# Editing a nanobody against a DUF4087 protein

The target is a DUF4087 domain-containing protein from Alphaproteobacteria.

Target sequence: MPGLSILFFLLASPLETRCGWLDNPSPANWWLTDRDGEWVLMLQGAHDRNGFIDAPWDTGAGDWVETNGSYGYGCGCFIGSVDPATGWATSVIRVQPLPLAQCRQDPALPPR

Starting nanobody, numbered sequentially along the chain: EVQLVESGGGLVQAGGSLRLSCVASGIAIDKIIVAWYRQPPGNERDWVATIFRDEVFYADSVKGRFTVSRDNAKNTLYLQMNSLEPEDTATYYCWDLRRDIWGQGTLVTVSS

This is the structural model for those sequences.
Amino acid sequence: MPGLSILFFLLASPLETRCGWLDNPSPANWWLTDRDGEWVLMLQGAHDRNGFIDAPWDTGAGDWVETNGSYGYGCGCFIGSVDPATGWATSVIRVQPLPLAQCRQDPALPPR
Amino acid sequence: EVQLVESGGGLVQAGGSLRLSCVASGIAIDKIIVAWYRQPPGNERDWVATIFRDEVFYADSVKGRFTVSRDNAKNTLYLQMNSLEPEDTATYYCWDLRRDIWGQGTLVTVSS
Repeated sequence: MPGLSILFFLLASPLETRCGWLDNPSPANWWLTDRDGEWVLMLQGAHDRNGFIDAPWDTGAGDWVETNGSYGYGCGCFIGSVDPATGWATSVIRVQPLPLAQCRQDPALPPR
Repeated sequence: EVQLVESGGGLVQAGGSLRLSCVASGIAIDKIIVAWYRQPPGNERDWVATIFRDEVFYADSVKGRFTVSRDNAKNTLYLQMNSLEPEDTATYYCWDLRRDIWGQGTLVTVSS
């Protein structure tokens, strides 16, 4: 018995964990650089696209390098999804700050 | 070496128009996140617009009056400014967001 109705199938991006350099050098501009590329989390004027603004951040000893007042960069992961065609994170469920050493010791990342 | 050079500023009466240019060298303009910022006399820099891939984002204060466009063959970003107001008086900068590279700026003065 064919029980499958014809539905307009909405494709969802898979959830994954992506880790690398987490940049916030200026207000409302965030991205993460991992081994696969650079993923925009937020740009000024486009801050509500993927849940990043409301995503919980894990507590812990995440280090932060200040390059512009309180803005700068650190090491971390986000849990979510990306679209390589656009360069955006398409969902951000959670952010996990990490010690700087984890990114500095990773040969797949640009040195900092 | 990546460089950005702005031009096209000048004196214009309220209600008038100007087109600013930002010429990139050392990198293709369509491969970067580029923003227009402006600094009014005696004030901090304010965000005006950002272009990333095929998307442009505008500050509310300029929506409908300013338009960003790009000519990849000339490696140039444009800011078309219409219906100018005295409050638009500022030095205008283009900025490579990820590399933190600013141009020297071009002054726009809007007289009442």

All structures and binding effects here are computed rather than measured, and would need experiments to confirm them.

## CDR3 and the residues around CDR2

Problem 1. Suppose someone swaps V34L/R98D into the starting binder. Is that a predicted upgrade?

Solution. Yes, a predicted upgrade. The binder's Arg98 lies against target Trp31 and forms a salt bridge with target Glu38, whereas Asp98 puts a like charge beside that glutamate, which hardly explains a gain. Binder position 34 has no steady target contact before or after, but binder Ile33 now reaches target Trp31 and binder Phe57 reaches target Leu43, so the benefit may be indirect. This variant becomes the incumbent, the design on which new edits are made and against which they are judged.

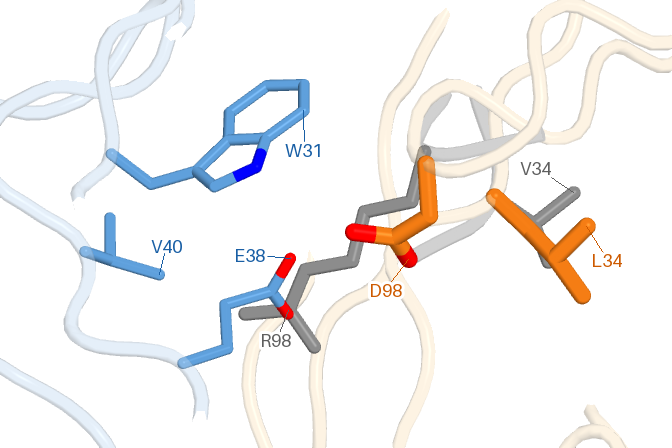
R98D and V34L with target Trp31, Glu38 and Val40, showing old side chains in gray, new ones in orange and target residues in blue. The close-ups each come from a single predicted structure, whose polar contacts are dashed; the text follows the consensus of the predictions, so the two can differ.

Problem 2. Does modelled binding get worse or better with L34V/F52Y/E55D?

Solution. Far worse, most likely, so the incumbent stays. The binder's Phe52 nestles among target Val40, Leu43, Gly87 and Trp88, of which Tyr52 keeps only Val40 and Gly87. Shortening binder Glu55 to aspartate preserves a hydrogen bond to target Trp88 but loses the salt bridge to target Arg49. These losses may outweigh a new hydrogen bond from binder Arg53 to the backbone of target Pro84.

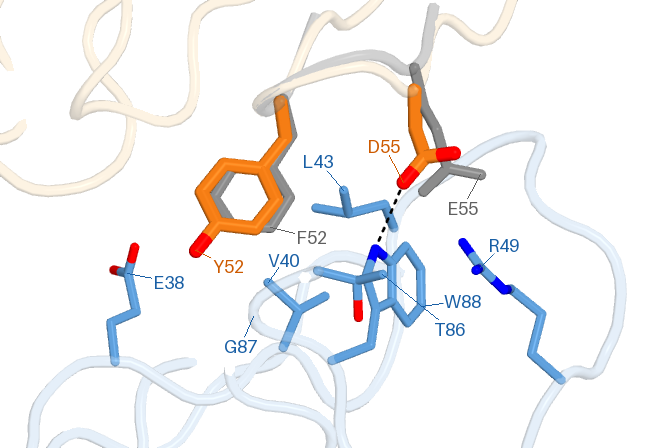
F52Y and E55D with target Val40, Leu43, Arg49, Gly87 and Trp88.

Problem 3. What effect does F52L/R53K have on computed affinity?

Solution. Computed affinity decreases sharply. No reliable complex emerges, so the new contacts are unknown. Leucine may fill the space by target Val40 and Trp88 less well than the binder's Phe52 ring, and lysine may be a poor substitute for binder Arg53 against target Thr86.

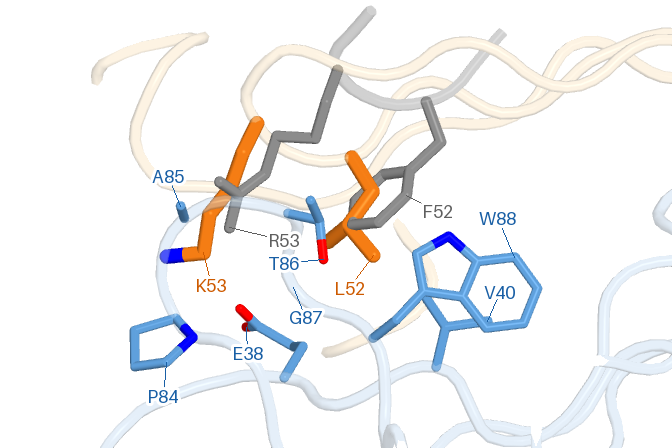
F52L and R53K with target Val40, Ala85, Thr86 and Trp88.

Problem 4. Is R53W/F57T/D98M expected to hold the target more firmly than the incumbent does?

Solution. No, much less firmly, by prediction. The binder's Trp53 keeps contact with target Thr86, bonds to its backbone and reaches the adjacent Ala85, while binder Met98 settles against target Trp31 and Glu38. However, replacing binder Phe57 with threonine gives up target Leu43 and Trp88 for a backbone hydrogen bond at Gln44. Binder Glu55 also loses its bond to target Trp88, and binder Ile33 leaves target Trp31. Poorer coverage of these tryptophans may be the cost.

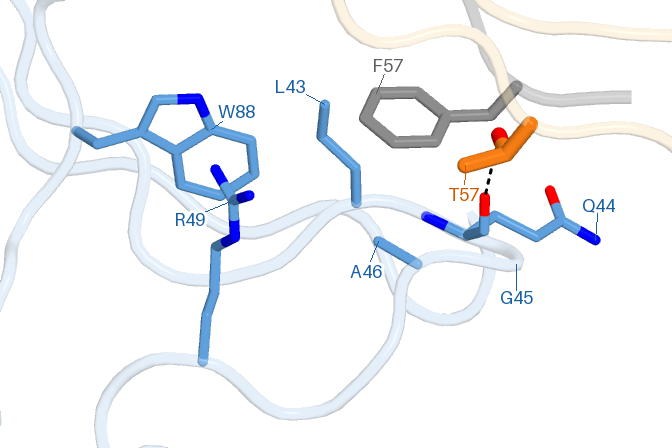
F57T with target Leu43, Gln44, Gly45, Ala46 and Trp88.

Problem 5. Does F57E/L97F retain less predicted affinity than the incumbent?

Solution. Yes, it is predicted to retain far less. Its placement is uncertain, leaving only the old contacts as clues. Glutamate brings a charge where binder Phe57 covers target Leu43, Gly45, Ala46 and Trp88, a largely nonpolar surface. Phenylalanine may also crowd the spot that binder Leu97 occupies by target Asn29 and Trp31.

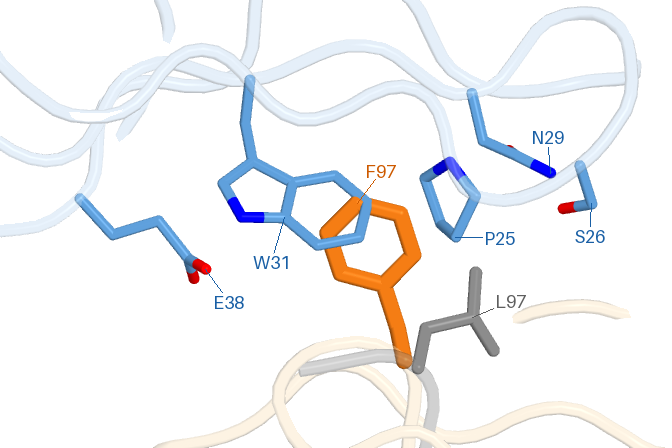
L97F with target Ser26, Asn29 and Trp31, the variant laid onto the earlier design's pose.

## CDR1, CDR2 and the surface around target Leu43

Problem 6. After I33K/L97I, is the binder predicted to attach better than before?

Solution. No, it is predicted to attach less well. The binder's Lys33 keeps isoleucine's contacts with target Trp31 and Leu43, adding Val40 and a salt bridge to Glu38. Binder Ile97 touches the same residues as leucine. Binder Tyr37 and Arg53 gain hydrogen bonds to target Gln44 and the Pro84 backbone, respectively, while binder Phe57 loses target Leu43. The contacts do not readily explain the decline, though partly burying a lysine may cost more than its salt bridge repays.

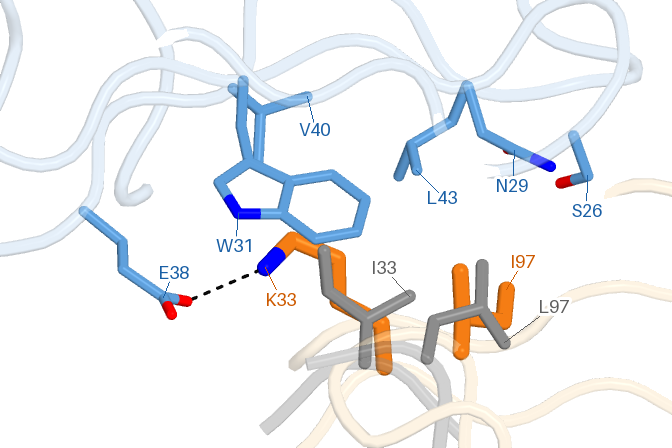
I33K and L97I with target Asn29, Trp31, Glu38, Val40 and Leu43.

Problem 7. Suppose I33Y/R53N goes in. Would that be an upgrade for modelled binding?

Solution. No, a large modelled downgrade. The binder sits differently, with its Tyr33 against target Thr17 and Cys19 instead of Trp31 and Leu43. Binder Asn53 has no lasting partner, whereas arginine rests on target Thr86. Tyrosine may be too bulky for the original site.

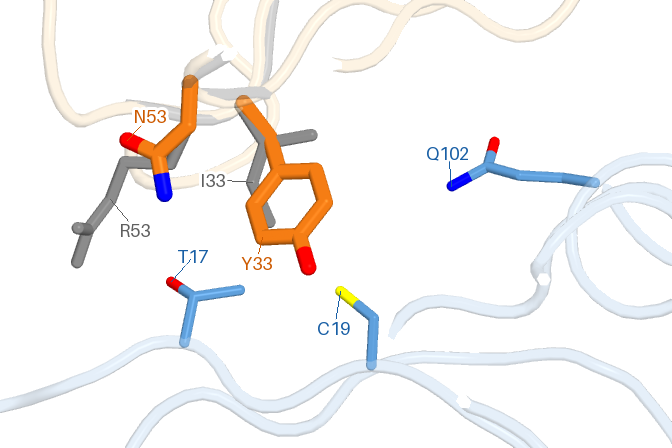
I33Y and R53N with target Thr17, Cys19 and Gln102, the old binder laid onto the new pose.

Problem 8. Is binding expected to get worse or better with F52P/E55L?

Solution. Much worse is the expectation, and no dependable arrangement is found. Proline removes the binder's Phe52 ring and constrains the CDR2 backbone. Leucine can reproduce neither the salt bridge from binder Glu55 to target Arg49 nor its hydrogen bond to target Trp88. Either edit could be responsible.

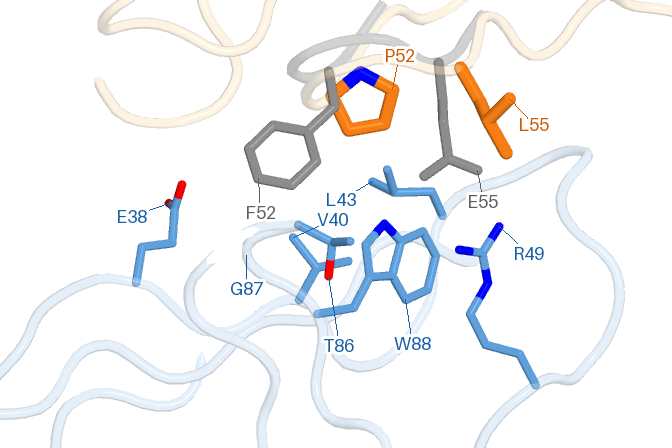
F52P and E55L with target Val40, Arg49 and Trp88, the variant laid onto the earlier design's pose.

Problem 9. How does I33V/L97P affect predicted affinity?

Solution. Predicted affinity falls steeply, and the binder cannot be placed with confidence. Both binder Ile33 and Leu97 touch target Trp31 in the incumbent, so smaller side chains may leave that ring exposed. Proline could also distort CDR3.

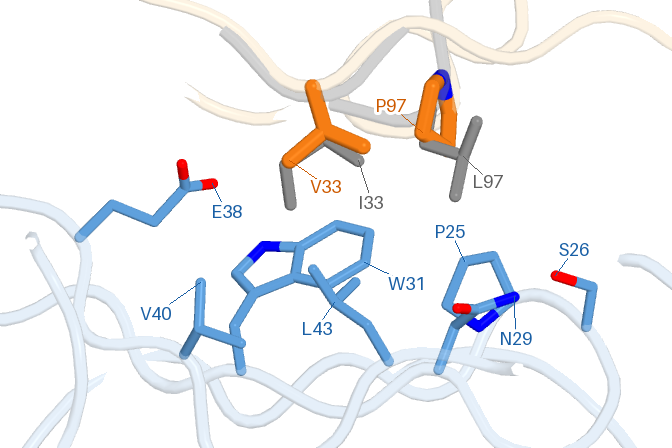
L97P and I33V with target Asn29, Trp31 and Leu43, the variant laid onto the earlier design's pose.

Problem 10. Does F52Y/E55D leave the target bound more firmly in the model than the incumbent does?

Solution. No, less firmly in the model. The binder's Tyr52 keeps phenylalanine's contacts and adds a hydrogen bond to the backbone of target Gly87. Binder Asp55 still engages target Arg49 and Trp88, and binder Arg53 gains a bond to the target's Pro84 backbone, so the contacts leave the loss unexplained. Variant 2 differs only by having Val34 and suffers a larger drop, suggesting that the binder's Leu34 supports the interface indirectly.

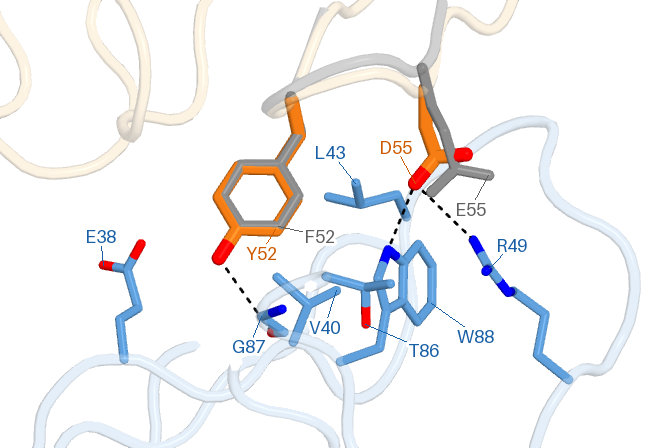
F52Y and E55D with target Val40, Leu43, Arg49, Gly87 and Trp88.

## CDR3 and the surface around target Trp31

Problem 11. Does V56T/D98F/D100G retain less computed affinity than the incumbent?

Solution. No, it is computed to hold more, and it becomes the incumbent. The binder's Asp98 places a negative charge near target Glu38, whereas Phe98 lies against both Glu38 and Trp31 of the target. Relieving repulsion while covering an aromatic surface is a plausible explanation. Binder positions 56 and 100 have no persistent target contact in either form, but their edits may contribute too.

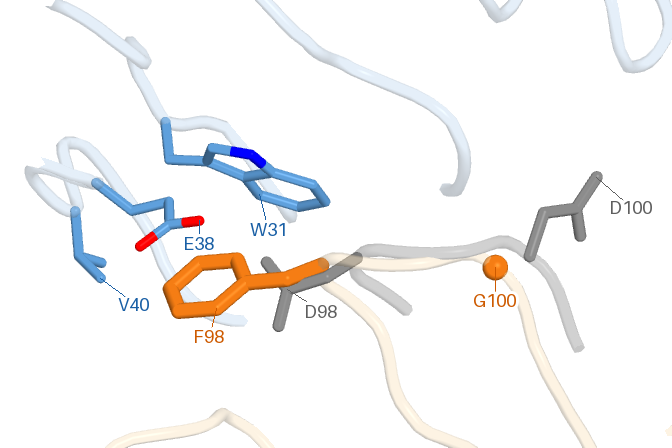
D98F and D100G with target Trp31, Glu38 and Val40.

Problem 12. After R53T/F57H/F98Y, should the modelled binder attach better?

Solution. No, its modelled attachment is far poorer, with no trustworthy pose. In this incumbent, binder Arg53 touches target Thr86 and bonds to the Ala85 backbone, which threonine may be too short to reach. The other edits make binder rings more polar, at position 57 over target Gly45 and Ala46 and at position 98 beside target Trp31.

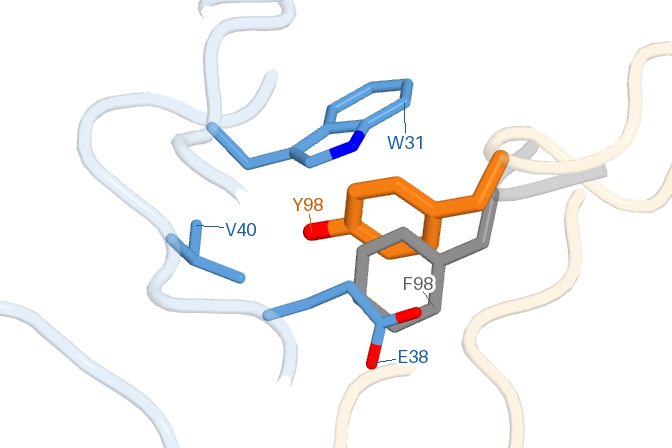
F98Y with target Trp31, Glu38 and Val40, the variant laid onto the earlier design's pose.

Problem 13. Suppose someone swaps in R53Q/L97E. Is an upgrade expected?

Solution. No, a large downgrade is expected. With glutamine at binder position 53, the backbone hydrogen bond moves from target Ala85 to Thr86. Binder Glu97 touches target Trp31, as leucine does, and gains hydrogen bonds to target Ser26 and Asn29, while binder Phe98 reaches target Val40. These gains do not account for the result, but stripping water from a carboxylate beside tryptophan may be costly.

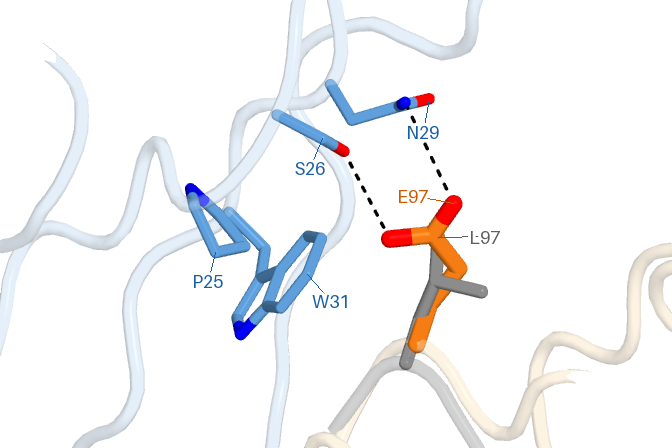
L97E with target Pro25, Ser26, Asn29 and Trp31.

Problem 14. Does predicted binding get worse or better with F57M/L97I/F98D?

Solution. Far worse, most likely, and the bound geometry is doubtful. Flexible methionine replaces the binder's flat Phe57 over target Gly45 and Ala46, and binder Ile97 changes the branching beside target Trp31. Binder Asp98 presumably restores the repulsion with target Glu38, although an earlier incumbent tolerates it, so it is unlikely to be the whole cause.

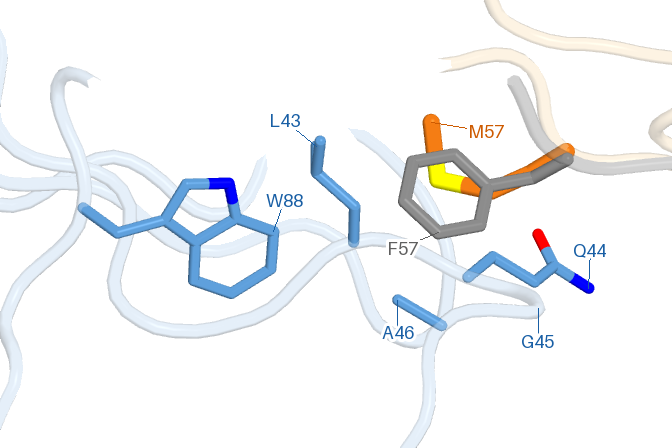
F57M with target Leu43, Gly45, Ala46 and Trp88.

## The nonpolar patch from target Trp31 to Trp88

Problem 15. What does I33Y/F52L do to computed affinity?

Solution. Computed affinity decreases greatly, and no convincing complex forms. The binder's Ile33 and Phe52 both lean on target Leu43 in the incumbent. Enlarging one while shrinking the other may spoil their joint fit, and each edit also appears in an earlier variant that fares badly.

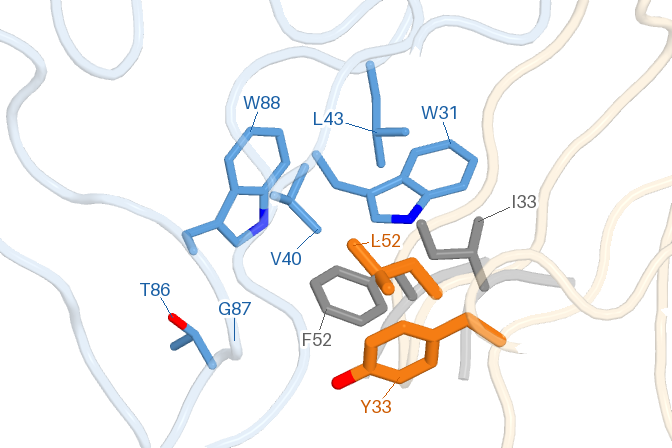
F52L and I33Y with target Trp31, Val40, Leu43 and Trp88, the variant laid onto the earlier design's pose.

Problem 16. Is I33L/R53E/F98L predicted to grip the target more firmly than the incumbent does?

Solution. No, its predicted grip is much weaker, and its position is unresolved. Glutamate cannot donate the side-chain hydrogen bond that binder Arg53 probably offers the backbone of target Ala85. The leucines alter the shape facing target Leu43 and remove the ring facing target Trp31, so any of the edits could matter.

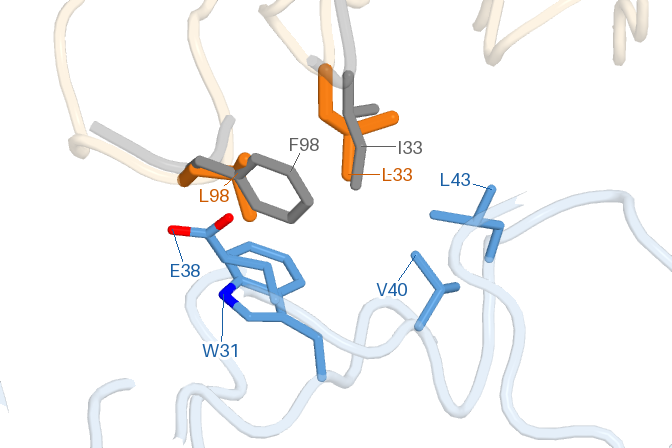
F98L and I33L with target Trp31, Glu38, Val40 and Leu43, the variant laid onto the earlier design's pose.

Problem 17. Does I32S/F52Y retain less modelled affinity than the incumbent?

Solution. No, it holds more in the model and becomes the incumbent. The binder's Tyr52 preserves the ring contacts with target Val40, Leu43, Gly87 and Trp88 and adds a hydrogen bond to the Gly87 backbone. Binder Tyr37 gains a bond to target Ser26, and binder Trp95 and Phe98 reach target Pro25 and Val40, respectively. Binder position 32 makes no steady contact either way, though serine might help CDR1 settle. The earlier losses with F52Y may therefore reflect its companion edits, including E55D, but no variant isolates it.

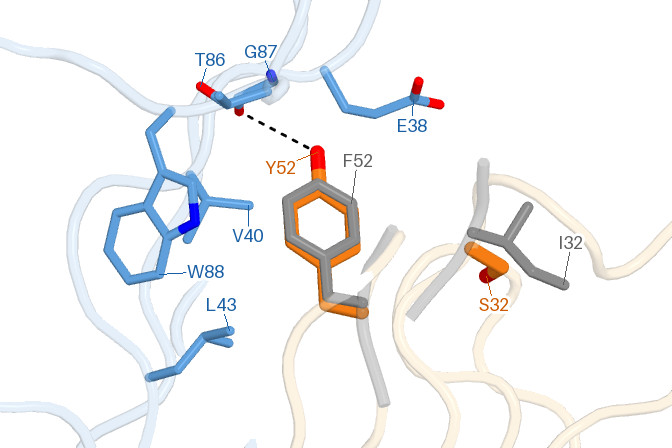
F52Y and I32S with target Val40, Leu43, Gly87 and Trp88.

Problem 18. After I33A/F98Y, is the binder expected to attach better than before?

Solution. No, it is expected to attach far less well. The binder's Ile33 spans target Trp31, Val40 and Leu43 in this incumbent, but alanine reaches only Trp31. Binder Tyr98 gains hydrogen bonds to target Thr33 and Arg112 while leaving Val40. Binder Tyr52 also loses its hold on target Gly87, and binder Tyr37 its bond to target Ser26. The new polar contacts apparently cannot make up for a looser nonpolar centre.

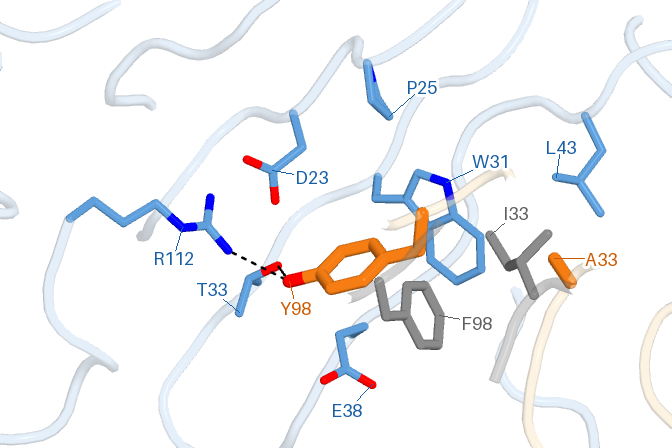
F98Y and I33A with target Trp31, Thr33, Glu38, Leu43 and Arg112.

Problem 19. Suppose Y52L/F98Y is swapped in. Would that be a computed upgrade?

Solution. No, a large computed downgrade. The binder's Leu52 keeps target Leu43 and Trp88 but loses Val40 and Gly87, including the backbone hydrogen bond. Binder Tyr98 stays against target Trp31 and Glu38 but also leaves Val40, and binder Ile33 parts from target Trp31. Uncovering the target's Val40 may be an important part of the loss.

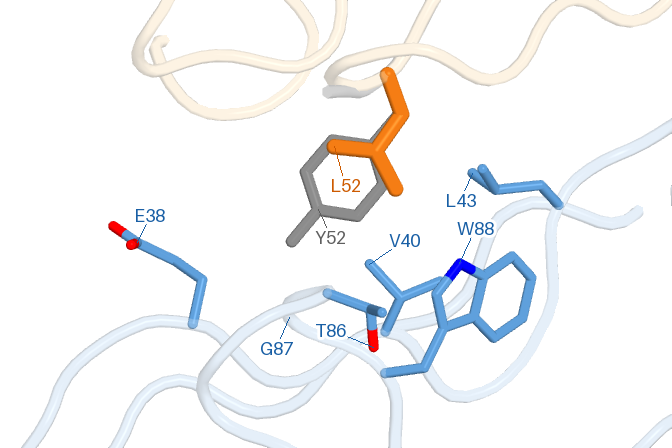
Y52L with target Val40, Leu43, Gly87 and Trp88.

## The whole interface

The best design is variant 17, which carries I32S/V34L/F52Y/V56T/R98F/D100G relative to the start. It is predicted to bind far better than the starting nanobody, and its interface is modelled with confidence.

Final sequence: EVQLVESGGGLVQAGGSLRLSCVASGIAIDKSILAWYRQPPGNERDWVATIYRDETFYADSVKGRFTVSRDNAKNTLYLQMNSLEPEDTATYYCWDLFRGIWGQGTLVTVSS

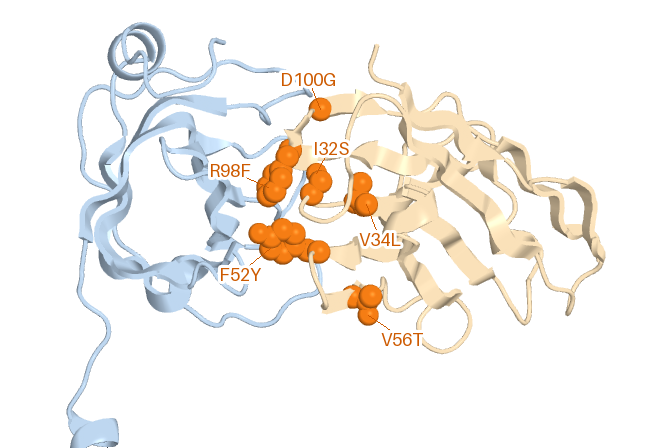
The final complex, with the target in pale blue, the binder in pale orange and side chains that differ from the start as orange spheres.

The predictions favor a closely fitted nonpolar cover over target Trp31, Val40, Leu43 and Trp88. On the binder, that means isoleucine at 33, leucine at 97, phenylalanine at 57 and 98, and an aromatic ring at 52, where tyrosine can also bond to the target's Gly87 backbone. Binder Leu34 appears to help indirectly. The unedited binder residues Trp47 and Trp95 extend the cover, the former over target Gln44 and Gly45 and the latter over target Pro25 and Ser26.

Around that patch, the favored design pairs binder Arg53 with the target's Ala85 backbone, binder Glu55 with target Arg49 and Trp88, and binder Tyr37 with target Ser26.

Because the edits come in groups, advice on single binder positions is inference. Still, the predictions favor avoiding leucine or proline at 52, charges at 33, 57 or 97, a smaller or bulkier residue at 33, tyrosine at 98, and replacement of Arg53 or Glu55. They favor extra hydrogen bonds only where the nonpolar fit is preserved, and even then an added bond is no guarantee of a gain.